# A minibinder against a polymerase nucleotidyl transferase domain-containing protein

Target sequence, from Actinomycetes: MESLASVAERCDAAVETARAELVTAVRRAYAQGMTQAEIAGQIGRSQPEVNRLLRFHGSSSRARALRDHSTRIRAAIRDAGGARVRVFGSTANGTDRPDSDVDLLFDMRKPLSLMQLSTLERELSGLIGARVDLVPESSIRPDLRERILQQAVPL

Starting binder sequence, 81 residues: SREARERETEAAFEEVLEELEEAAGEGPGAAEERARYRVLGRAVFDRYSLGERERLVRFAQRFSPEQLAARMELTYEEFVQ

Modelled complex:
Amino acid sequence: MESLASVAERCDAAVETARAELVTAVRRAYAQGMTQAEIAGQIGRSQPEVNRLLRFHGSSSRARALRDHSTRIRAAIRDAGGARVRVFGSTANGTDRPDSDVDLLFDMRKPLSLMQLSTLERELSGLIGARVDLVPESSIRPDLRERILQQAVPL
Amino acid sequence: SREARERETEAAFEEVLEELEEAAGEGPGAAEERARYRVLGRAVFDRYSLGERERLVRFAQRFSPEQLAARMELTYEEFVQ
Repeated sequence: MESLASVAERCDAAVETARAELVTAVRRAYAQGMTQAEIAGQIGRSQPEVNRLLRFHGSSSRARALRDHSTRIRAAIRDAGGARVRVFGSTANGTDRPDSDVDLLFDMRKPLSLMQLSTLERELSGLIGARVDLVPESSIRPDLRERILQQAVPL
Repeated sequence: SREARERETEAAFEEVLEELEEAAGEGPGAAEERARYRVLGRAVFDRYSLGERERLVRFAQRFSPEQLAARMELTYEEFVQ
């Protein structure tokens, strides 16, 4: 017969797994074009809850730096004429290591020179305290685009 | 090591310039365009730190030749000002 402590651990793990499944489904639906309002209606949650499920919330030191500076990161992108900054790669899926680059994706709505892109990446790296790999959505290779956009998580 | 990083970055940047020169094609003005990109590449590479060169190469490697040419033209305009 299983101990009460063992039952609690198994049940806690099952709850955690179920929540992760919901987050994955919500993120996939949003990436495929559902509005947050539509998602909220379908899963029986409020729009603020859906927004929290969609936002980046990793727990590593890199992830914490991203969350702590998210307002300034978004402002830097906006000031450069860009929009919709997102996290992808190892940081987004929780497989990042302490020396991993932070992969950021954004909409480059104004044409930027290589120098302007480099300057923006440098600024973001300084804000985060880690090496940033900044990718304009327009520069994604066609064969990688679907995968990257599906894993991308709004900051 | 720093010297290995410099060697790799120099080689990668040369490959970028070769791609740009190839993208200029064989039409009228192509030789002048290739020369322009070579001059710009040399000047940019000499001006910037290793870290900045690494960033530039990463960006350059992500663009298609057409997109890269457009980014280089904007960069050239900034440089010659």

The target site has a hydrophobic patch, Leu114, Met115 and Leu117, bordered by polar Ser113, Gln116 and Ser118 and charged Glu121, Arg122 and Asp133. The starting binder meets it mainly through helices 3 and 4.

All structures and binding effects here are computed, not measured. Each step is compared with the reference, the best design so far.

## Helix 4 and the rim of the site

Step 1. Do p.Gln67Lys and p.Leu68Glu together affect how the binder binds the target?

Prediction: They seem to: binding weakens. In the reference, binder Gln67 hydrogen-bonds to the backbone of target Ser138, and binder Leu68 grazes target Leu114. The variant cannot be placed reliably, so its contacts are unknown, and neither change can be blamed alone.

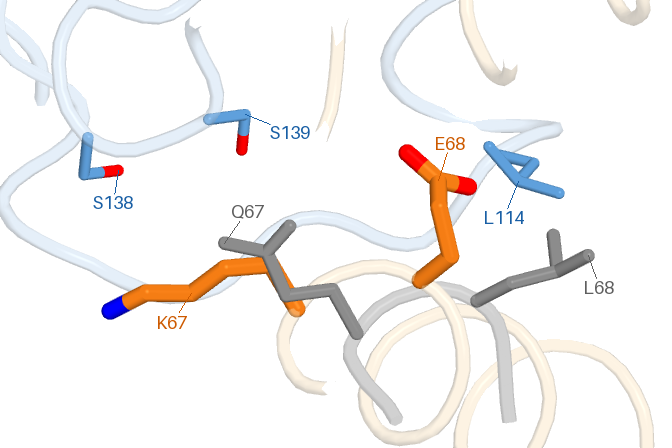
Changes p.Gln67Lys and p.Leu68Glu, with old side chains gray, new ones orange, and target Leu114, Ser138 and Ser139 blue. In every panel, a dashed line is a polar contact in that particular model; only those that persist from model to model count as bonds in the text.

Step 2. What does p.Glu78Met do to the interaction with the target?

Prediction: It loosens the interaction. Binder Glu78 hydrogen-bonds to target Ser113 and Gln116, while the variant's position on the target is uncertain. A sizeable nonpolar side chain may suit this polar rim poorly.

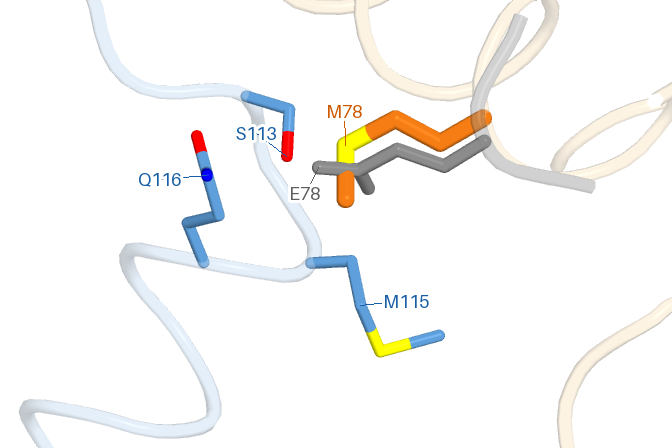
Change p.Glu78Met with target Ser113, Met115 and Gln116.

Step 3. Would a variant with p.Arg55Asn and p.Glu78Phe be preferred over the reference?

Prediction: No, the reference binds better. The changes replace binder Arg55, which rests against target Arg122, and put an aromatic ring where glutamate meets target Ser113 and Gln116. Either could be costly, but no dependable model of the complex emerges.

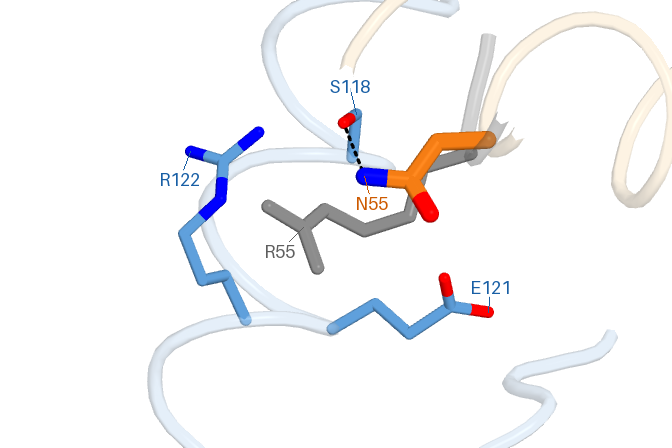
Change p.Arg55Asn with target Ser118, Glu121 and Arg122.

## Helix 3 and the middle of the site

Step 4. Say we put p.Gln61Arg into the binder. Gain, loss, or no real change in binding?

Prediction: A large gain, and this variant becomes the reference. Binder Gln61 has no steady partner, and arginine only brushes target Arg141 and Leu144. However, binder Arg62 trades its salt bridge to target Asp133 for one to Asp103 and settles against target Phe88, while binder Tyr48 gains a hydrogen bond to the backbone of target Met115. The benefit may come from this wider rearrangement.

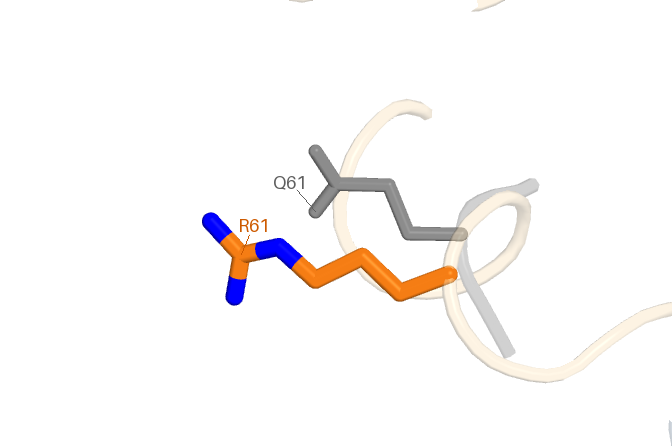
Change p.Gln61Arg in superimposed binders, with no target residue near enough to draw.

Step 5. Does p.Arg62Lys disrupt the binder's association with the target?

Prediction: No, association is promoted, and the change is carried forward. Binder Arg62 contacts target Phe88, Val135 and Leu144, pairs with Asp103, and shares a backbone hydrogen bond with Arg141. Lysine instead forms salt bridges with target Glu121 and Asp133 and hydrogen-bonds to the Leu134 backbone. Its compact charged tip may fit this acidic spot better in the present arrangement.

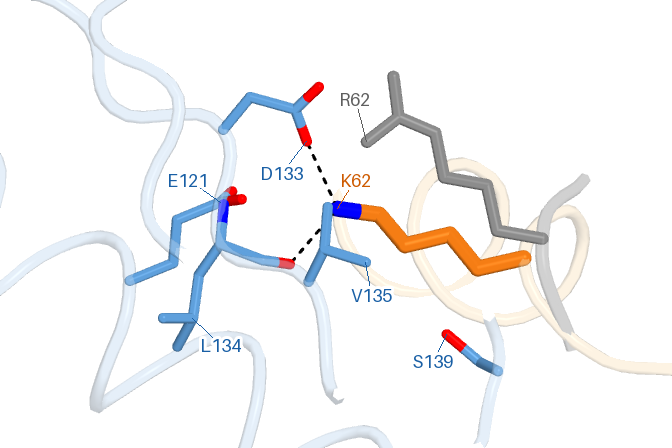
Change p.Arg62Lys in superimposed binders, with target Glu121, Asp133, Leu134 and Val135.

Step 6. Does p.Arg58Lys affect how the binder binds the target?

Prediction: It seems to: binding weakens greatly. Binder Arg58 forms salt bridges with target Glu121 and Asp133. Lysine still touches Asp133 but loses the bridges, and it stays near the positive target Arg131. Charge alone appears insufficient; arginine's reach and broad guanidinium group probably matter.

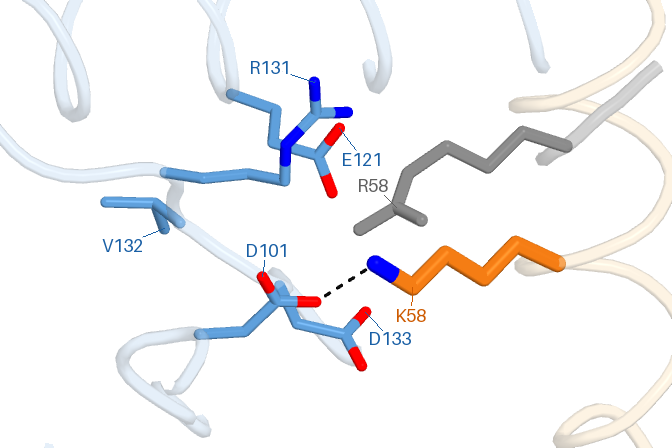
Change p.Arg58Lys with target Glu121, Arg131 and Asp133.

Step 7. What does p.Leu56Thr do to the interaction?

Prediction: It loosens it sharply. Binder Leu56 lies against target Leu114 and Met115, whereas threonine reaches only Leu114. Binder Met72 also loses contact with target Leu114. A shorter, more polar side chain likely covers the hydrophobic patch too poorly.

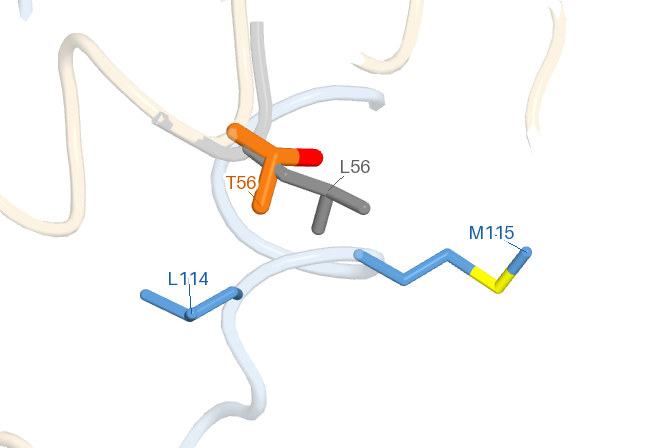
Change p.Leu56Thr with target Leu114 and Met115.

Step 8. Would the p.Ala60Tyr variant be preferred for engaging the target?

Prediction: No, the reference binds far better. The methyl group of binder Ala60 sits against target Leu114. Tyrosine may be too large for that space, though the variant yields no reliable placement to confirm this.

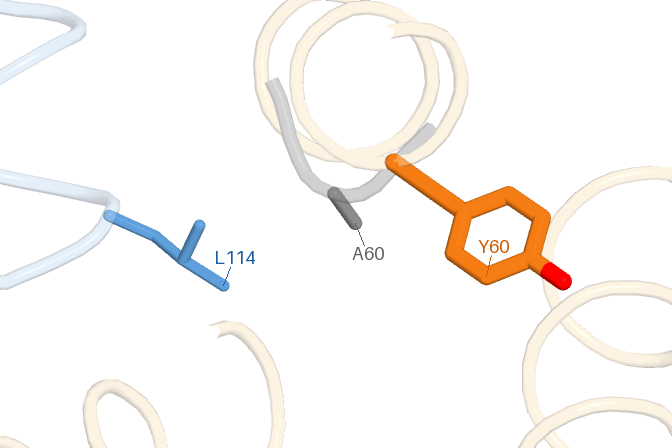
Change p.Ala60Tyr laid onto the reference complex, with target Leu114.

Step 9. Say we introduce p.Phe59Tyr. Gain, loss, or no real change in binding?

Prediction: No real change, so phenylalanine stays. Binder Phe59 contacts target Leu117, Ser118, Glu121 and Leu134. Tyrosine instead meets target Leu114 and hydrogen-bonds to the Ser118 backbone. Binder Glu19 gains a salt bridge with target Arg141 while binder Leu56 leaves target Leu114, so gains and losses may cancel.

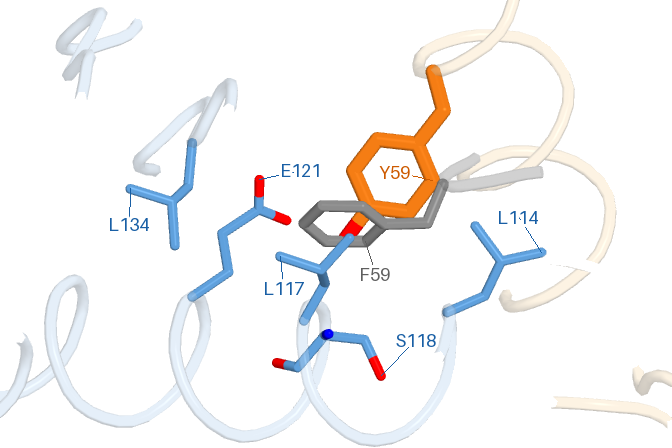
Change p.Phe59Tyr with target Leu114, Leu117, Ser118, Glu121 and Leu134.

Step 10. Does p.Glu52Ala disrupt association with the target?

Prediction: Yes, association is disrupted. Binder Glu52 rests on target Met115, which alanine scarcely reaches, and binder Phe59 loses contact with target Leu134. The longer side chain may help seat helix 3.

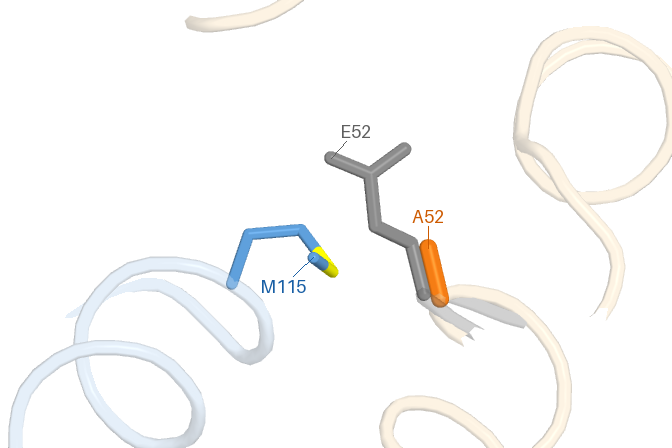
Change p.Glu52Ala with target Met115.

Step 11. Do p.Tyr48Phe and p.Phe59Arg together affect binding?

Prediction: They seem to: binding improves greatly, and both enter the reference. At binder position 48, phenylalanine keeps tyrosine's contact with target Met115 and adds Leu114. At position 59, arginine keeps the contact with target Leu117 but adds a hydrogen bond to Ser118 and a salt bridge with Glu121, which the old ring only lies against. Binder Glu52 now bonds with target Ser118 and Arg122, and binder Glu19 pairs with target Arg141. Each change plausibly matches its surroundings better, but their contributions cannot be separated.

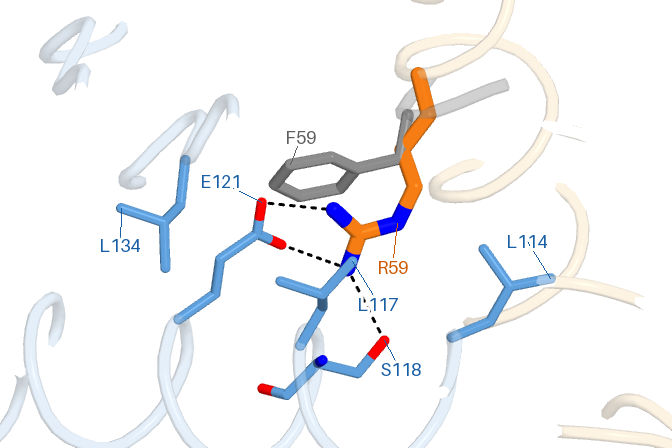
Change p.Phe59Arg in superimposed binders, with target Leu117, Ser118 and Glu121.

## In and around the hydrophobic patch

Step 12. What does p.Val44Ile do to the interaction?

Prediction: It loosens it greatly. Binder Val44 only skims target Leu114, and isoleucine makes fuller contact, which alone does not explain the result. The extra bulk may shift the binder: its Arg55 loses target Ser118 and Glu121, while its Arg58 leaves target Arg131 for Asp101.

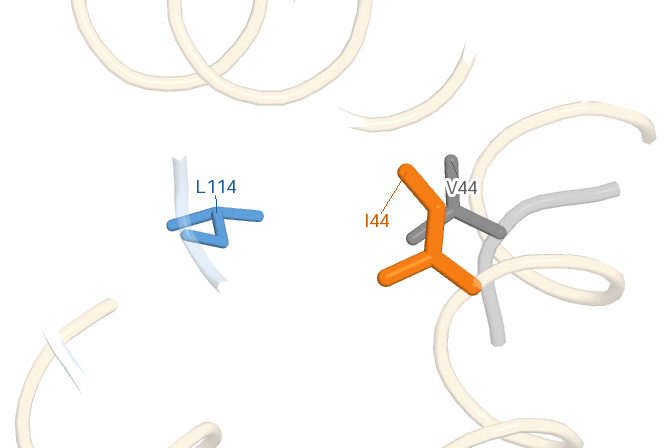
Change p.Val44Ile with target Leu114.

Step 13. Would the p.Glu19Tyr variant be preferred over the reference?

Prediction: No; neither binds better, and glutamate stays. Binder Glu19 forms a salt bridge with target Arg141, and tyrosine lies against the same residue. An aromatic ring and a carboxylate can both partner arginine, so one contact may substitute for the other.

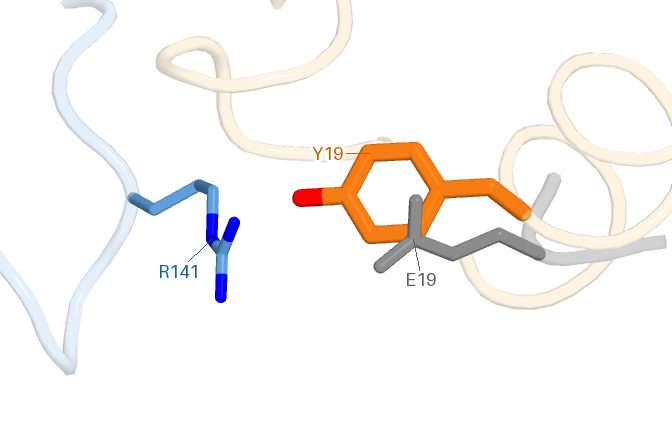
Change p.Glu19Tyr with target Arg141.

Step 14. Say we make the change p.Leu68Ile. Gain, loss, or no real change in binding?

Prediction: No real change, and the reference stands. Binder Leu68 has only a glancing contact with target Leu114, and isoleucine has no lasting one, so there is probably little to lose.

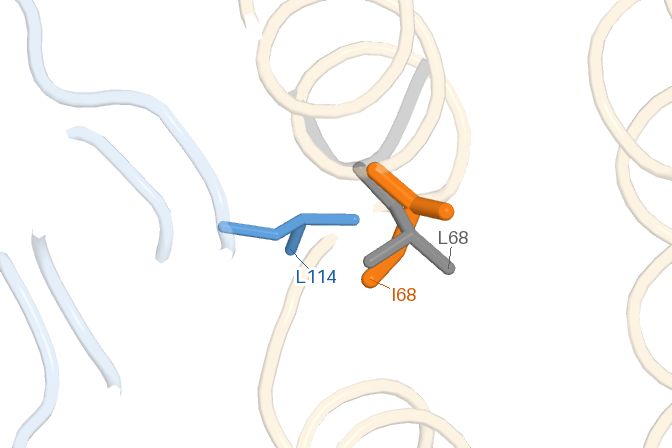
Change p.Leu68Ile with target Leu114.

Step 15. Does p.Lys62Arg disrupt association with the target?

Prediction: No, association is unaffected, and lysine stays. In this reference, binder Lys62 contacts target Phe88 and Val135, pairs with Asp103 and Asp133, and shares a backbone hydrogen bond with Arg141. Arginine keeps all but the Asp133 bridge. Lysine's advantage in step 5 thus seems to depend on context, perhaps because binder Arg59 now pairs with target Glu121.

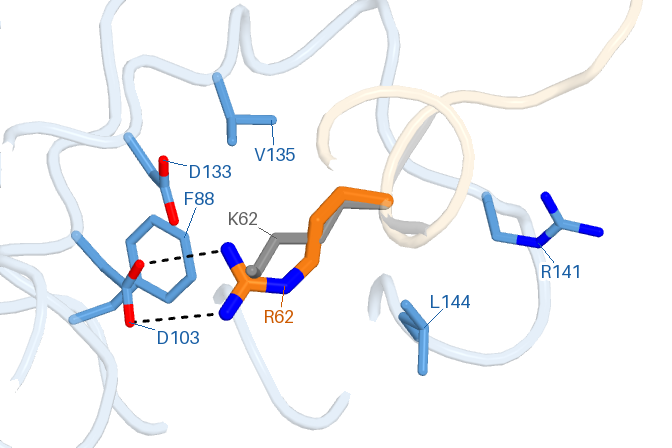
Change p.Lys62Arg with target Phe88, Asp103, Asp133, Val135 and Arg141.

Step 16. Do p.Glu52Val and p.Glu78Leu together affect binding?

Prediction: They seem to: binding weakens greatly. Binder Glu52 hydrogen-bonds to target Ser118 and pairs with Arg122, while binder Glu78 hydrogen-bonds to target Ser113. Valine and leucine cannot make these bonds and merely graze the serines. Nonpolar groups likely suit these spots poorly, though each change's share is unknown.

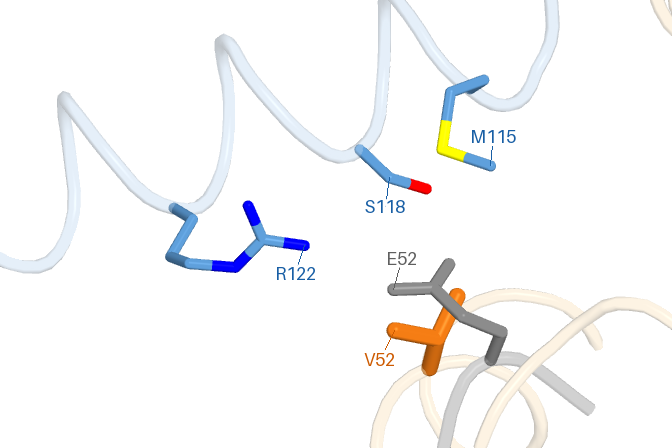
Change p.Glu52Val with target Met115, Ser118 and Arg122.

Step 17. What does p.Leu20Ile do to the interaction?

Prediction: Nothing notable; the interaction holds, and leucine stays. Neither side chain at this helix 1 position steadily touches the target. Binder Met72 gains contact with target Leu114, without evident benefit.

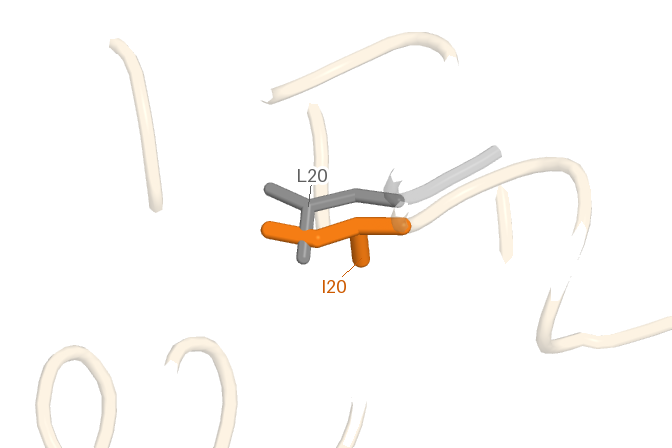
Change p.Leu20Ile, with no target residue near enough to draw.

Step 18. Would a variant with p.Leu56Lys and p.Phe63Ile be preferred over the reference?

Prediction: No, the reference binds far better. At binder position 56, lysine gives up target Leu114 for bonds to Ser118 and Glu121. Binder Phe63 spans target Leu117, Val135, Pro136 and Ser139, and its backbone bonds to Arg141; isoleucine retains only Ser139. The new polar bonds apparently cannot repay the lost hydrophobic contact, although neither change is tested alone.

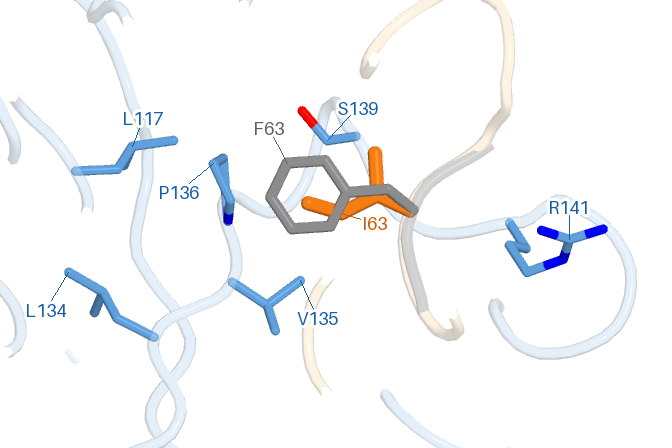
Change p.Phe63Ile with target Leu117, Val135, Pro136, Ser139 and Arg141.

Step 19. Say we put p.Glu78Gly into the binder. Gain, loss, or no real change in binding?

Prediction: No real change, so glutamate stays. Glycine loses the hydrogen bond to target Ser113, and binder Gln67 loses one to target Ser139. Both appear dispensable here. The earlier setbacks involving position 78 may therefore reflect nonpolar bulk, the accompanying changes or a different reference.

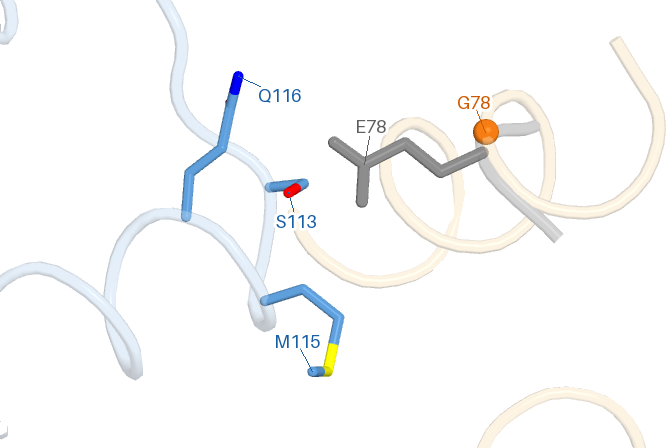
Change p.Glu78Gly with target Ser113, Met115 and Gln116.

## The whole interface

The best design comes from step 11 and carries p.Tyr48Phe, p.Phe59Arg, p.Gln61Arg and p.Arg62Lys. It is predicted to bind far better than the start, with a confidently modelled interface.

Final binder sequence: SREARERETEAAFEEVLEELEEAAGEGPGAAEERARYRVLGRAVFDRFSLGERERLVRRARKFSPEQLAARMELTYEEFVQ

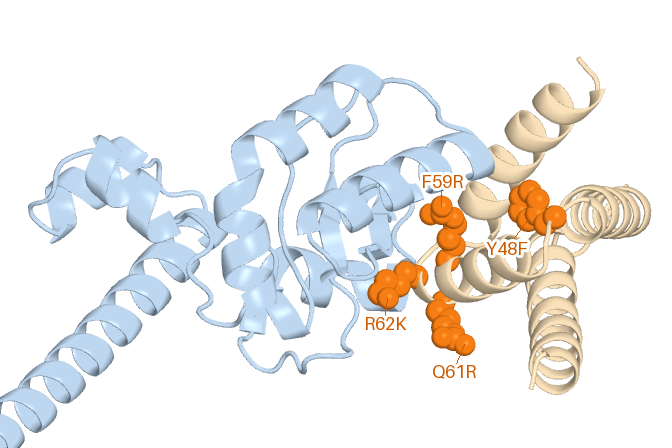
The final complex, with the target pale blue, the binder pale orange, and side chains that differ from the start as orange spheres.

The predictions favor hydrophobic cover for target Leu114, Met115 and Leu117, supplied by binder Phe48, Leu56 and Phe63. Binder Arg71, Leu74 and Thr75 line the neighbouring target loop, though no step tests them.

Beside that patch, they favor long, positive side chains on the binder: Arg59 toward target Glu121 (introduced together with binder Phe48), lysine or arginine at 62 toward target Asp103, and arginine rather than lysine at 58. Arginine is also favored at 61, perhaps indirectly. Position 52 does best as glutamate, facing target Ser118 and Arg122.

The modelled interface tolerates tyrosine at binder position 19, isoleucine at 20 or 68, and glycine at 78. The predictions argue against added bulk at 44 or 60, a polar side chain at 56, a small nonpolar one at 52, and a large nonpolar one at 78.